The target is a putative bacterial toxin of the PIN family, part of a toxin-antitoxin system. The site is a largely helical surface where exposed hydrophobic side chains lie among charged residues and short loops.

Target sequence: MITAVADTNIYISALLFGGPCETILSMARSGLIALYHSPPIERELRRTLRDKFGWSDLQVRDAITELRALSGRILPTLHFDNVVGDEPDHRILECAVSARADYLITGDKRHLQPLKHFRGVQIVSPRTFLNLFR

Starting minibinder, 63 residues: MTLEEKIEEAKKMAAFFVRLAMNDPDFDKYVDAAGDADDGQSEAALFKRAFSRELKRLLRLLQ

Folding the sequences together gives this model.
Amino acid sequence: MITAVADTNIYISALLFGGPCETILSMARSGLIALYHSPPIERELRRTLRDKFGWSDLQVRDAITELRALSGRILPTLHFDNVVGDEPDHRILECAVSARADYLITGDKRHLQPLKHFRGVQIVSPRTFLNLFR
Amino acid sequence: MTLEEKIEEAKKMAAFFVRLAMNDPDFDKYVDAAGDADDGQSEAALFKRAFSRELKRLLRLLQ
Repeated sequence: MITAVADTNIYISALLFGGPCETILSMARSGLIALYHSPPIERELRRTLRDKFGWSDLQVRDAITELRALSGRILPTLHFDNVVGDEPDHRILECAVSARADYLITGDKRHLQPLKHFRGVQIVSPRTFLNLFR
Repeated sequence: MTLEEKIEEAKKMAAFFVRLAMNDPDFDKYVDAAGDADDGQSEAALFKRAFSRELKRLLRLLQ
């Protein structure tokens, strides 16, 4: 079974636009892929929904409950810095490497996608990821 | 919900998307994750879809 970590922007993109990110989340719900996430990813999602979307505590709690239902929660065992120019991206890399995921799925063309791979994790866009199942 | 309330919620949603697009440094990541130039999707089509999805979500929460 293919394993992956989804960057926070994947969850937000699915919420805003549906499309390929929503398809990836549906594949995780159905068990076609194994998604993992971490407490830092939960915190970033909570912060984004509350602060940028203006969601209530109840709406945020429901979103995190859904995240936990479709994705396995892992506690990262590694810490990285100075890998990319954006510090929060390190928390995503830590999750992916600690989970030993096959893929890290991200919309970040600036910092994460240019790495192409890191410590055995392939870094791909949502469309590139979905093309694996064509 | 009254017509006036629906119109006011639509205005809030439009303002939300404009504010997000103008002010969120991560907005391009959400768009890039959703769209691909090879799919032929325009930015306008993505915004229309996002508006429709958020409207549906809001209507469920108000029930």

All structures and binding outcomes here come from computation, not measurement. Each variant is built on and compared with the current lead, the best design so far, and its swaps carry forward only if it takes over that role.

## Variant 1: L20D and D24W

Q: Suppose L20D and D24W were present. Would this design become a poorer binder?

A: Yes, a poorer one, by prediction. In the starting binder, Leu20 in helix 1 rests against target Leu16, and loop residue Asp24 forms a salt bridge with target Lys52. The variant cannot be placed reliably on the target. Putting charge at a greasy contact and removing an ion pair could both hurt, but their effects are not separated.

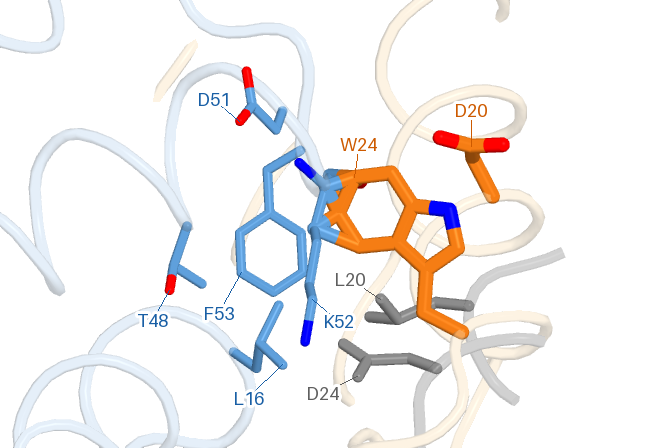
L20D and D24W near target Leu16, Lys52 and Phe53, with old side chains in gray, new ones in orange and target residues in blue. These views use one predicted model apiece and draw its polar contacts as dashes; the text follows the consensus of the predictions, so the two can differ.

## Variant 2: A34L

Q: Good or bad for binding: A34L?

A: Bad, as modelled. Binder Ala34, in helix 2, lies against target Phe17 and makes a backbone hydrogen bond to target Ser13. With leucine, no dependable binding arrangement emerges. Its side chain may reach too far for a spot where the two proteins come so close.

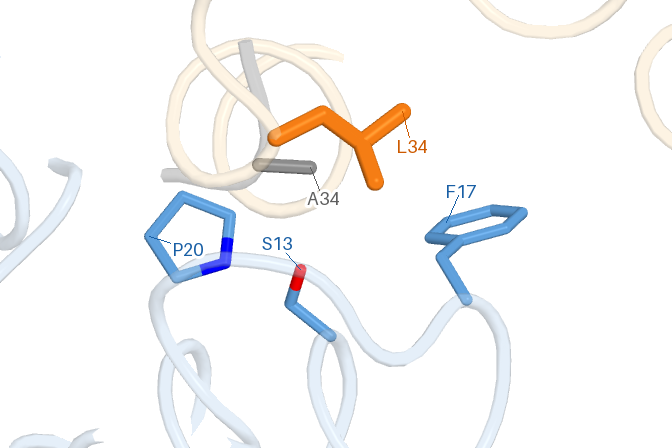
A34L beside target Ser13, Phe17 and Pro20.

## Variant 3: R53H

Q: How would you describe the impact of R53H on binding?

A: Negligible, the prediction suggests. From helix 3, binder Arg53 hydrogen-bonds to the backbone of target Ala14 and Leu15, touches Phe17 and Gly18, and pairs with Glu22. Histidine only grazes this patch. The contacts do not explain why so much can be lost at so little cost, and the current lead keeps arginine.

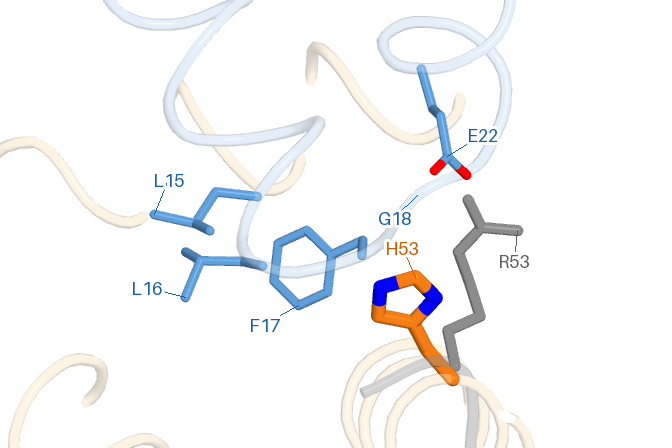
R53H with target Leu15, Phe17, Gly18 and Glu22.

## Variant 4: L61R

Q: In your view, does L61R make the binder stick better to the target?

A: No, predicted binding stays roughly where it was. Neither leucine nor arginine at binder position 61, late in helix 3, keeps in contact with the target, which probably explains why the added charge matters little.

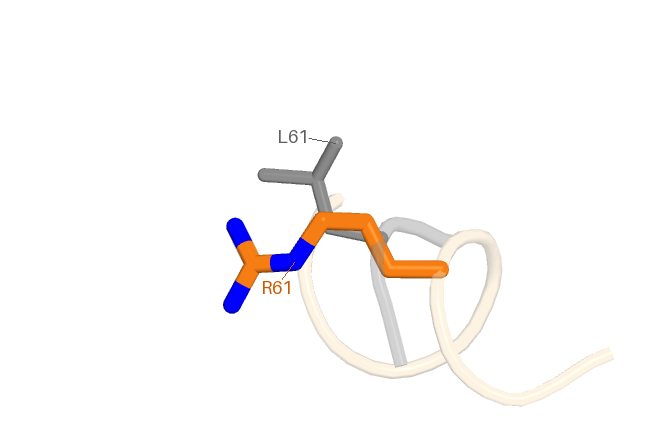
L61R, with no target residue near enough to show.

## Variant 5: Y30Q and R49Y

Q: How do Y30Q and R49Y together change affinity for the target?

A: They are expected to lower it. Binder Tyr30, in helix 2, spreads across target Asn9, Ile12, Ser13 and Leu16. Binder Arg49, in helix 3, leans on target Phe17 and hydrogen-bonds to its backbone. The variant's placement is uncertain. Losing the tyrosine ring, the arginine's hydrogen bond or both could be responsible.

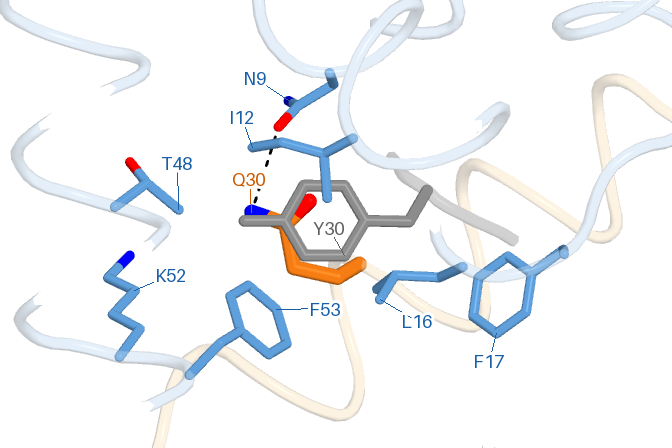
Y30Q among target Asn9, Ile12, Leu16 and Phe53.

## Variant 6: F16S and A50M

Q: Suppose the binder carried F16S and A50M. Would it bind more poorly?

A: No, it is predicted to bind far better. In helix 3, binder Ala50 touches only target Phe17, whereas the longer, flexible Met50 also reaches Leu16. In helix 1, binder Ser16 gives up the contacts that phenylalanine makes with target Lys52 and Phe53.

Other contacts shift too. The binder's own Phe17 gains target Leu15 and Phe53, binder Leu20 moves from target Leu16 to Phe53, and binder Asp39 loses its salt bridge to target Arg127. Better coverage of the hydrophobic patch is a plausible cause, though neither swap can be credited alone. Both carry forward in what is now the current lead.

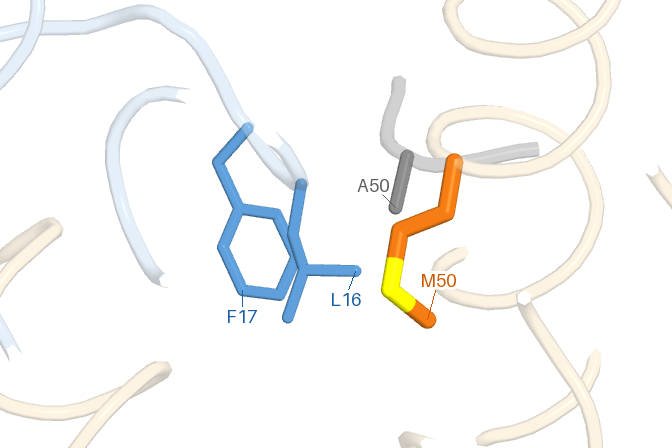
A50M against target Leu16 and Phe17.

## Variant 7: Y30A

Q: Is Y30A good or bad for binding?

A: Bad, according to the prediction. Binder Ala30 still touches target Ile12 and Ser13 and keeps the backbone hydrogen bond, but falls short of Asn9 and Leu16. Binder Phe27 picks up target Leu16 and Phe53, while binder Phe17 loses those and Leu15. The tyrosine ring seems to fill space that this rearrangement cannot make up for.

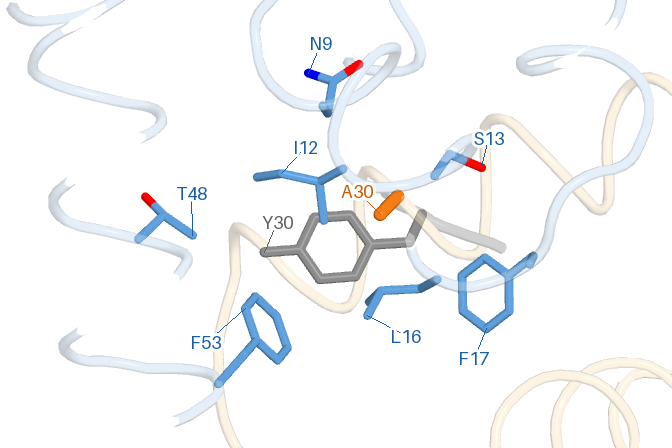
Y30A with target Asn9, Ile12, Ser13 and Leu16.

## Variant 8: A34M and R53M

Q: What impact would you expect A34M and R53M to have on binding?

A: Strongly negative, as computed. In the current lead, Ala34 and Arg53 both touch target Phe17, and the arginine also bonds to target Glu22 and the backbone of Ala14 and Leu15. The variant yields no trustworthy complex. Crowding at position 34 would echo A34L, but methionine also lacks arginine's polar groups, so the cause stays open.

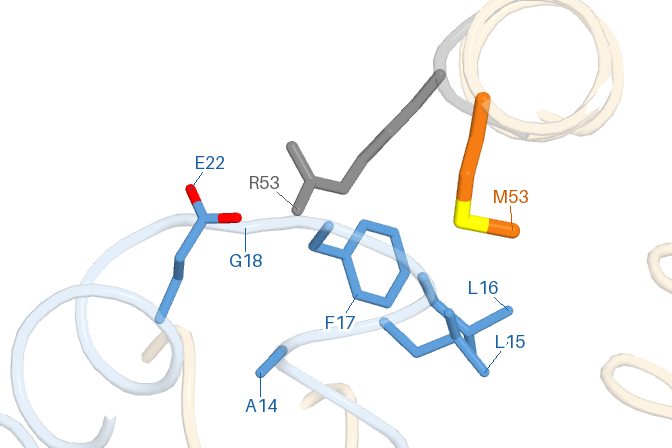
R53M near target Ala14, Leu15, Phe17 and Glu22.

## Variant 9: D32K

Q: Does D32K help the binder hold on to the target?

A: No, it makes predicted binding far worse. Binder Asp32, in helix 2, forms a salt bridge with target Lys109. Lys32 merely brushes target Gly107, and binder Tyr30 loses its packing against target Ser13. Replacing an attractive pair with like charges probably turns the side chain away from this loop.

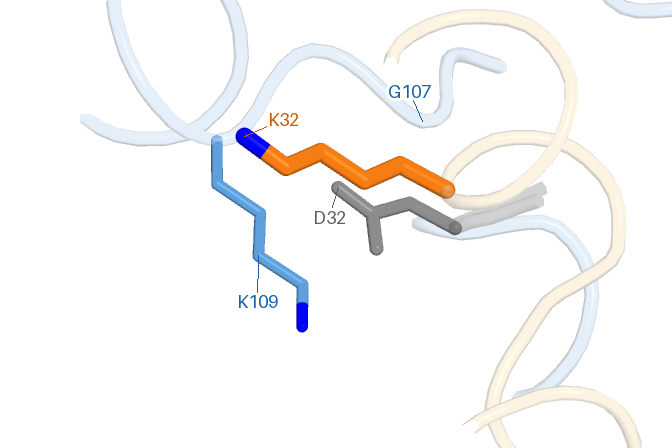
D32K beside target Gly107 and Lys109.

## Variant 10: K29N and R57L

Q: What do K29N and R57L do to affinity?

A: They lower it sharply, by prediction. Binder Lys29, in helix 2, lies along target Asn9 and Asp108, while binder Arg57, in helix 3, has only glancing contact with target Trp55 and Gln59. No reliable placement is found for the variant. Both swaps remove a long, positive side chain from the rim of the interface, and either or both could matter.

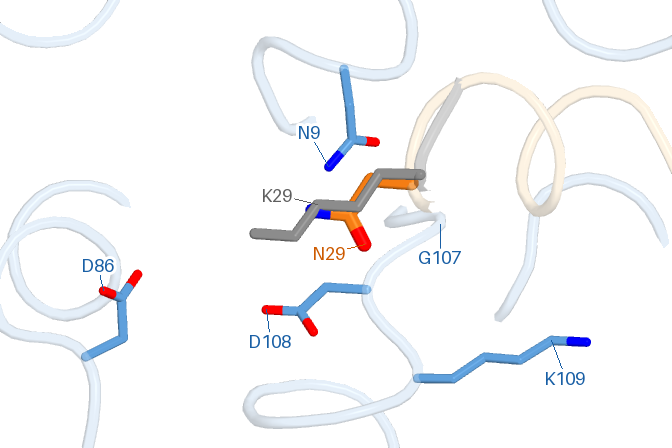
K29N near target Asn9, Asp86 and Asp108.

## Variant 11: M13L

Q: Suppose M13L were introduced. Would the result be a poorer binder?

A: Yes, a far poorer one, as modelled. Neither methionine nor leucine at this helix 1 position has lasting contact with the target. Yet binder Phe17 loses target Leu15 and Leu16, and binder Ala21 also loses Leu16, while binder Tyr30, Asp39 and Arg49 gain polar contacts. The effect looks indirect: branched leucine may alter how helix 1 sits against the rest of the binder.

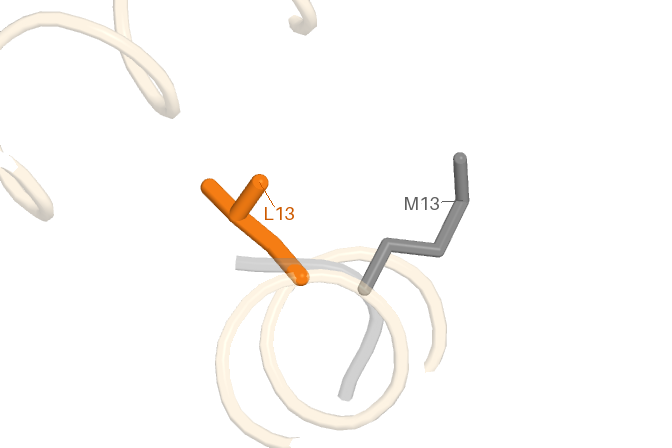
M13L, with no target residue in drawing range.

## Variant 12: V31M and G35Y

Q: Good or bad for binding: V31M with G35Y?

A: Very bad, the prediction says. Binder position 31, in helix 2, touches target Phe17 before and after. In the following loop, Gly35 skims target Arg127, whereas Tyr35 joins the cluster around target Phe17. Meanwhile, binder Asp32 loses its salt bridge to target Lys109, and binder Arg53 its hydrogen bond to target Leu15. Extra bulk from either swap may disturb the fit.

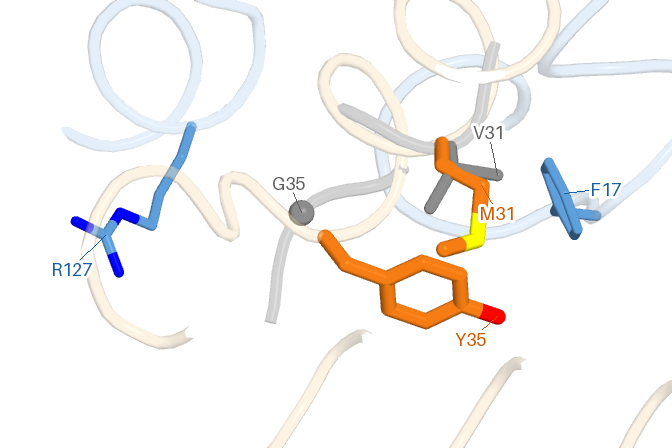
V31M and G35Y with target Phe17 and Arg127.

## Variant 13: L46F

Q: How would you describe the effect of L46F on binding?

A: Strongly negative, in the prediction. Binder Leu46, in helix 3, rests on target Phe17, but Phe46 makes no sustained target contact. Binder Phe17 trades target Leu15 and Phe53 for target Phe17, and binder Ala21 loses target Leu16. The rigid ring may fit poorly here and shift the helices.

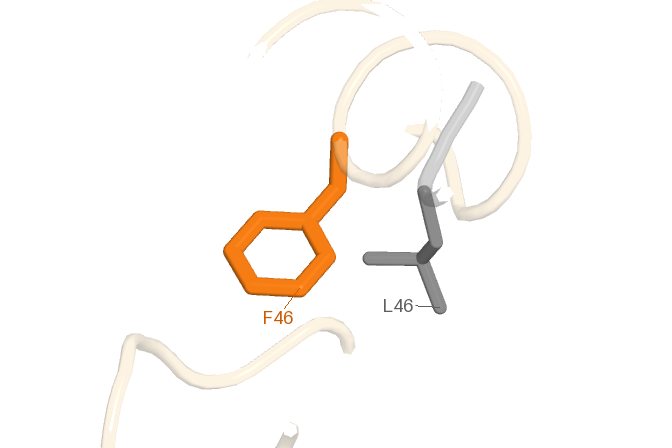
L46F, with no target residue close enough to appear.

## Variant 14: K29E

Q: Would you say K29E makes the binder stick better?

A: No, modelled binding is about the same. Binder Glu29 retains lysine's contacts with target Asn9 and Asp108, adds Gly107, and hydrogen-bonds to Asn9. It also brings negative charge near target Asp7 and Asp108. The new contacts and the repulsion may roughly cancel, and the current lead keeps lysine.

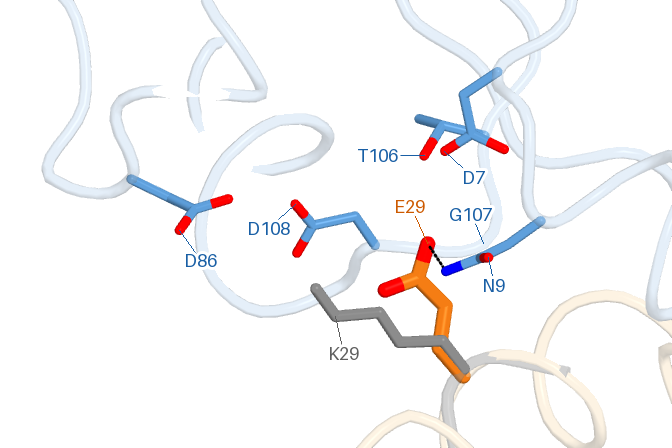
K29E among target Asp7, Asn9, Gly107 and Asp108.

## Variant 15: L46M

Q: How does L46M change affinity for the target?

A: It is expected to leave it essentially unchanged, and is not adopted. Binder Met46 touches target Phe17 as leucine does, and binder Arg49 gains a hydrogen bond to that residue's backbone. Set beside L46F, this suggests that a pliable hydrophobic chain fits where a stiff ring does not.

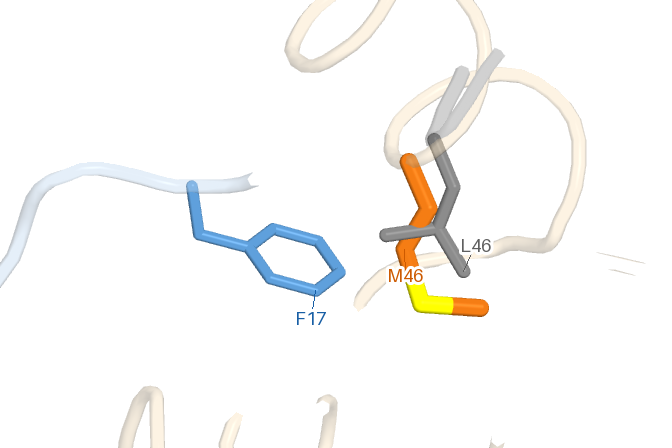
L46M next to target Phe17.

## Variant 16: A34V

Q: Suppose A34V were present. Would binding suffer?

A: No, it is predicted to be about as good as before. Binder Val34 keeps alanine's contact with target Phe17 and adds a backbone hydrogen bond to target Arg127. Compact valine apparently fits where the longer leucine does not, but it offers no clear advantage, so alanine stays.

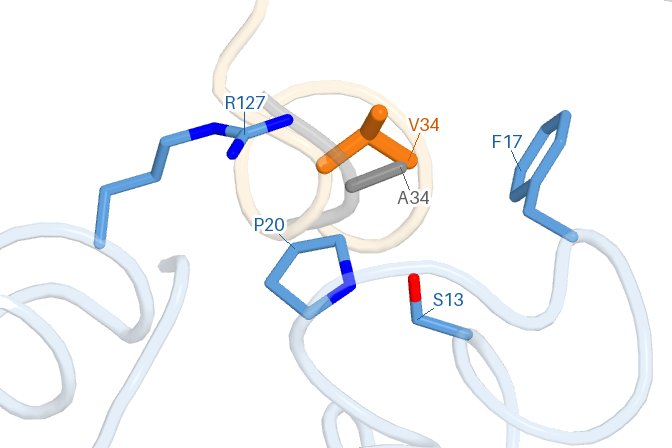
A34V with target Ser13, Phe17, Pro20 and Arg127.

## Variant 17: L59M

Q: Good or bad for binding: L59M?

A: Neither, as computed. Binder position 59, in helix 3, has no persistent target contact with either side chain. Binder Arg49 gains a hydrogen bond to the backbone of target Phe17, but this conservative swap does not displace the current lead.

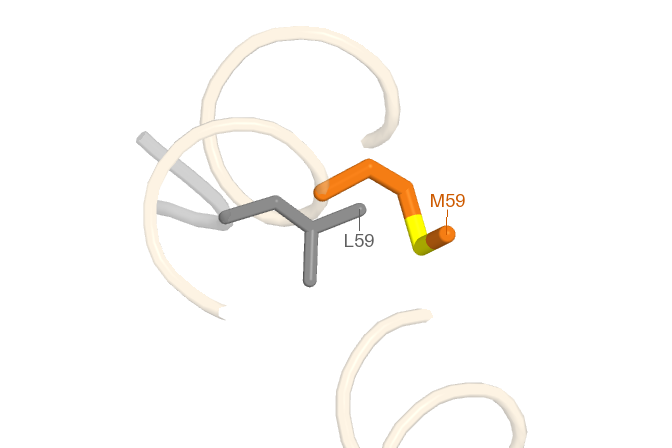
L59M, with no target residue nearby to draw.

## Variant 18: F17H

Q: How would you rate the impact of the binder swap F17H?

A: Positive, the prediction indicates. Binder Phe17, in helix 1, contacts target Leu15, Leu16, Phe53 and Trp55. His17 keeps only Trp55 but adds a hydrogen bond to it, and binder Asp24 gains contact with target Phe53. A smaller ring with polar nitrogens may suit this edge of the hydrophobic patch better. F17H joins the current lead.

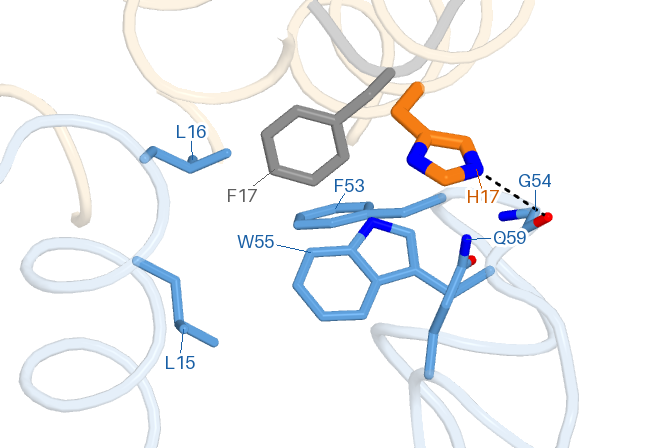
F17H near target Leu15, Leu16, Phe53 and Trp55.

## Variant 19: D38V

Q: Does D38V make the binder stick better to the target?

A: Yes, it improves predicted binding. Binder Asp38, in the loop between helices 2 and 3, has no stable target contact, whereas Val38 settles against target Phe17. Binder Asp36 gains a salt bridge to target Arg127, and binder Arg49 now touches target Phe17 and hydrogen-bonds to its backbone. A small hydrophobic group is probably a better neighbour for the ring than a carboxylate. D38V is kept.

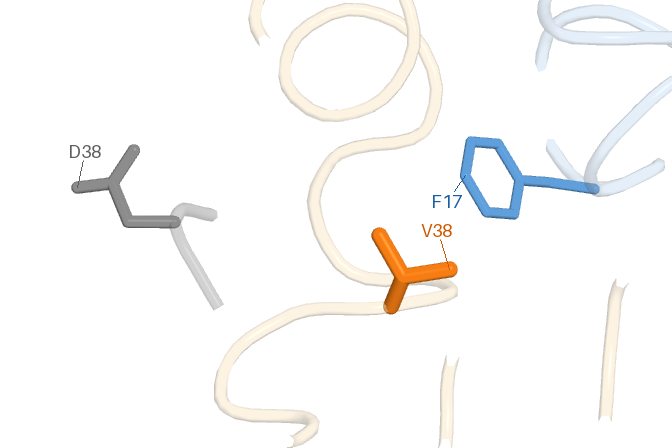
D38V beside target Phe17.

## The best design

The best design overall is variant 19, which carries F16S, F17H, D38V and A50M and is predicted to bind far better than the start, with a confidently modelled interface.

Final sequence: MTLEEKIEEAKKMAASHVRLAMNDPDFDKYVDAAGDAVDGQSEAALFKRMFSRELKRLLRLLQ

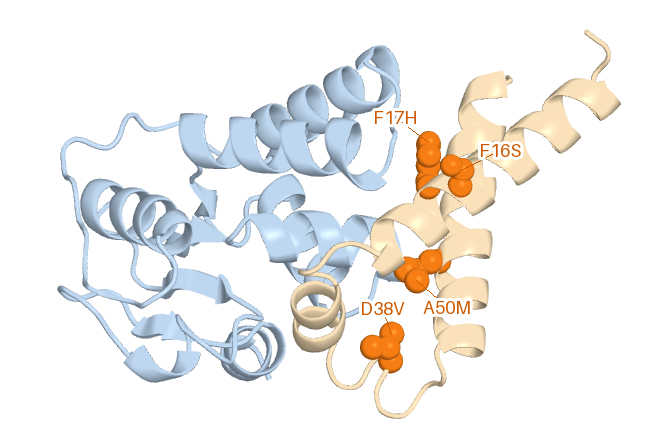
The whole final complex, with the target in pale blue, the binder in pale orange and side chains that differ from the start as orange spheres.

## What this target wants

The predictions favor a binder that surrounds target Phe17 and covers the neighbouring Leu16 and Phe53. Binder Phe27, Val31, Ala34, Val38 and Met50 supply hydrophobic surface around Phe17, while Leu20, Ala21 and the large ring of Tyr30 cover the adjoining patch. Position 34 does best when compact, as alanine or valine, and position 46 as leucine or methionine. Met50 is supported only in combination with Ser16.

Around the rim, the predictions favor histidine at binder position 17 facing target Trp55, and aspartate at 32 near target Lys109. The best design also pairs its Asp24 and Asp26 with target Lys52, Asp36 with target Arg127, and Arg53 with target Glu22, although histidine serves about as well at 53 in the starting design.

The predictions disfavor a small residue at binder position 30, a positive charge at 32, a long side chain at 34, an aromatic ring at 46, and added bulk at 31 and 35 together. The paired swaps at 20 and 24, and at 29 and 57, are also best avoided. Away from the interface, positions 59 and 61 tolerate the swaps tried, but Met13 is worth keeping: a residue need not touch the target to shape predicted binding.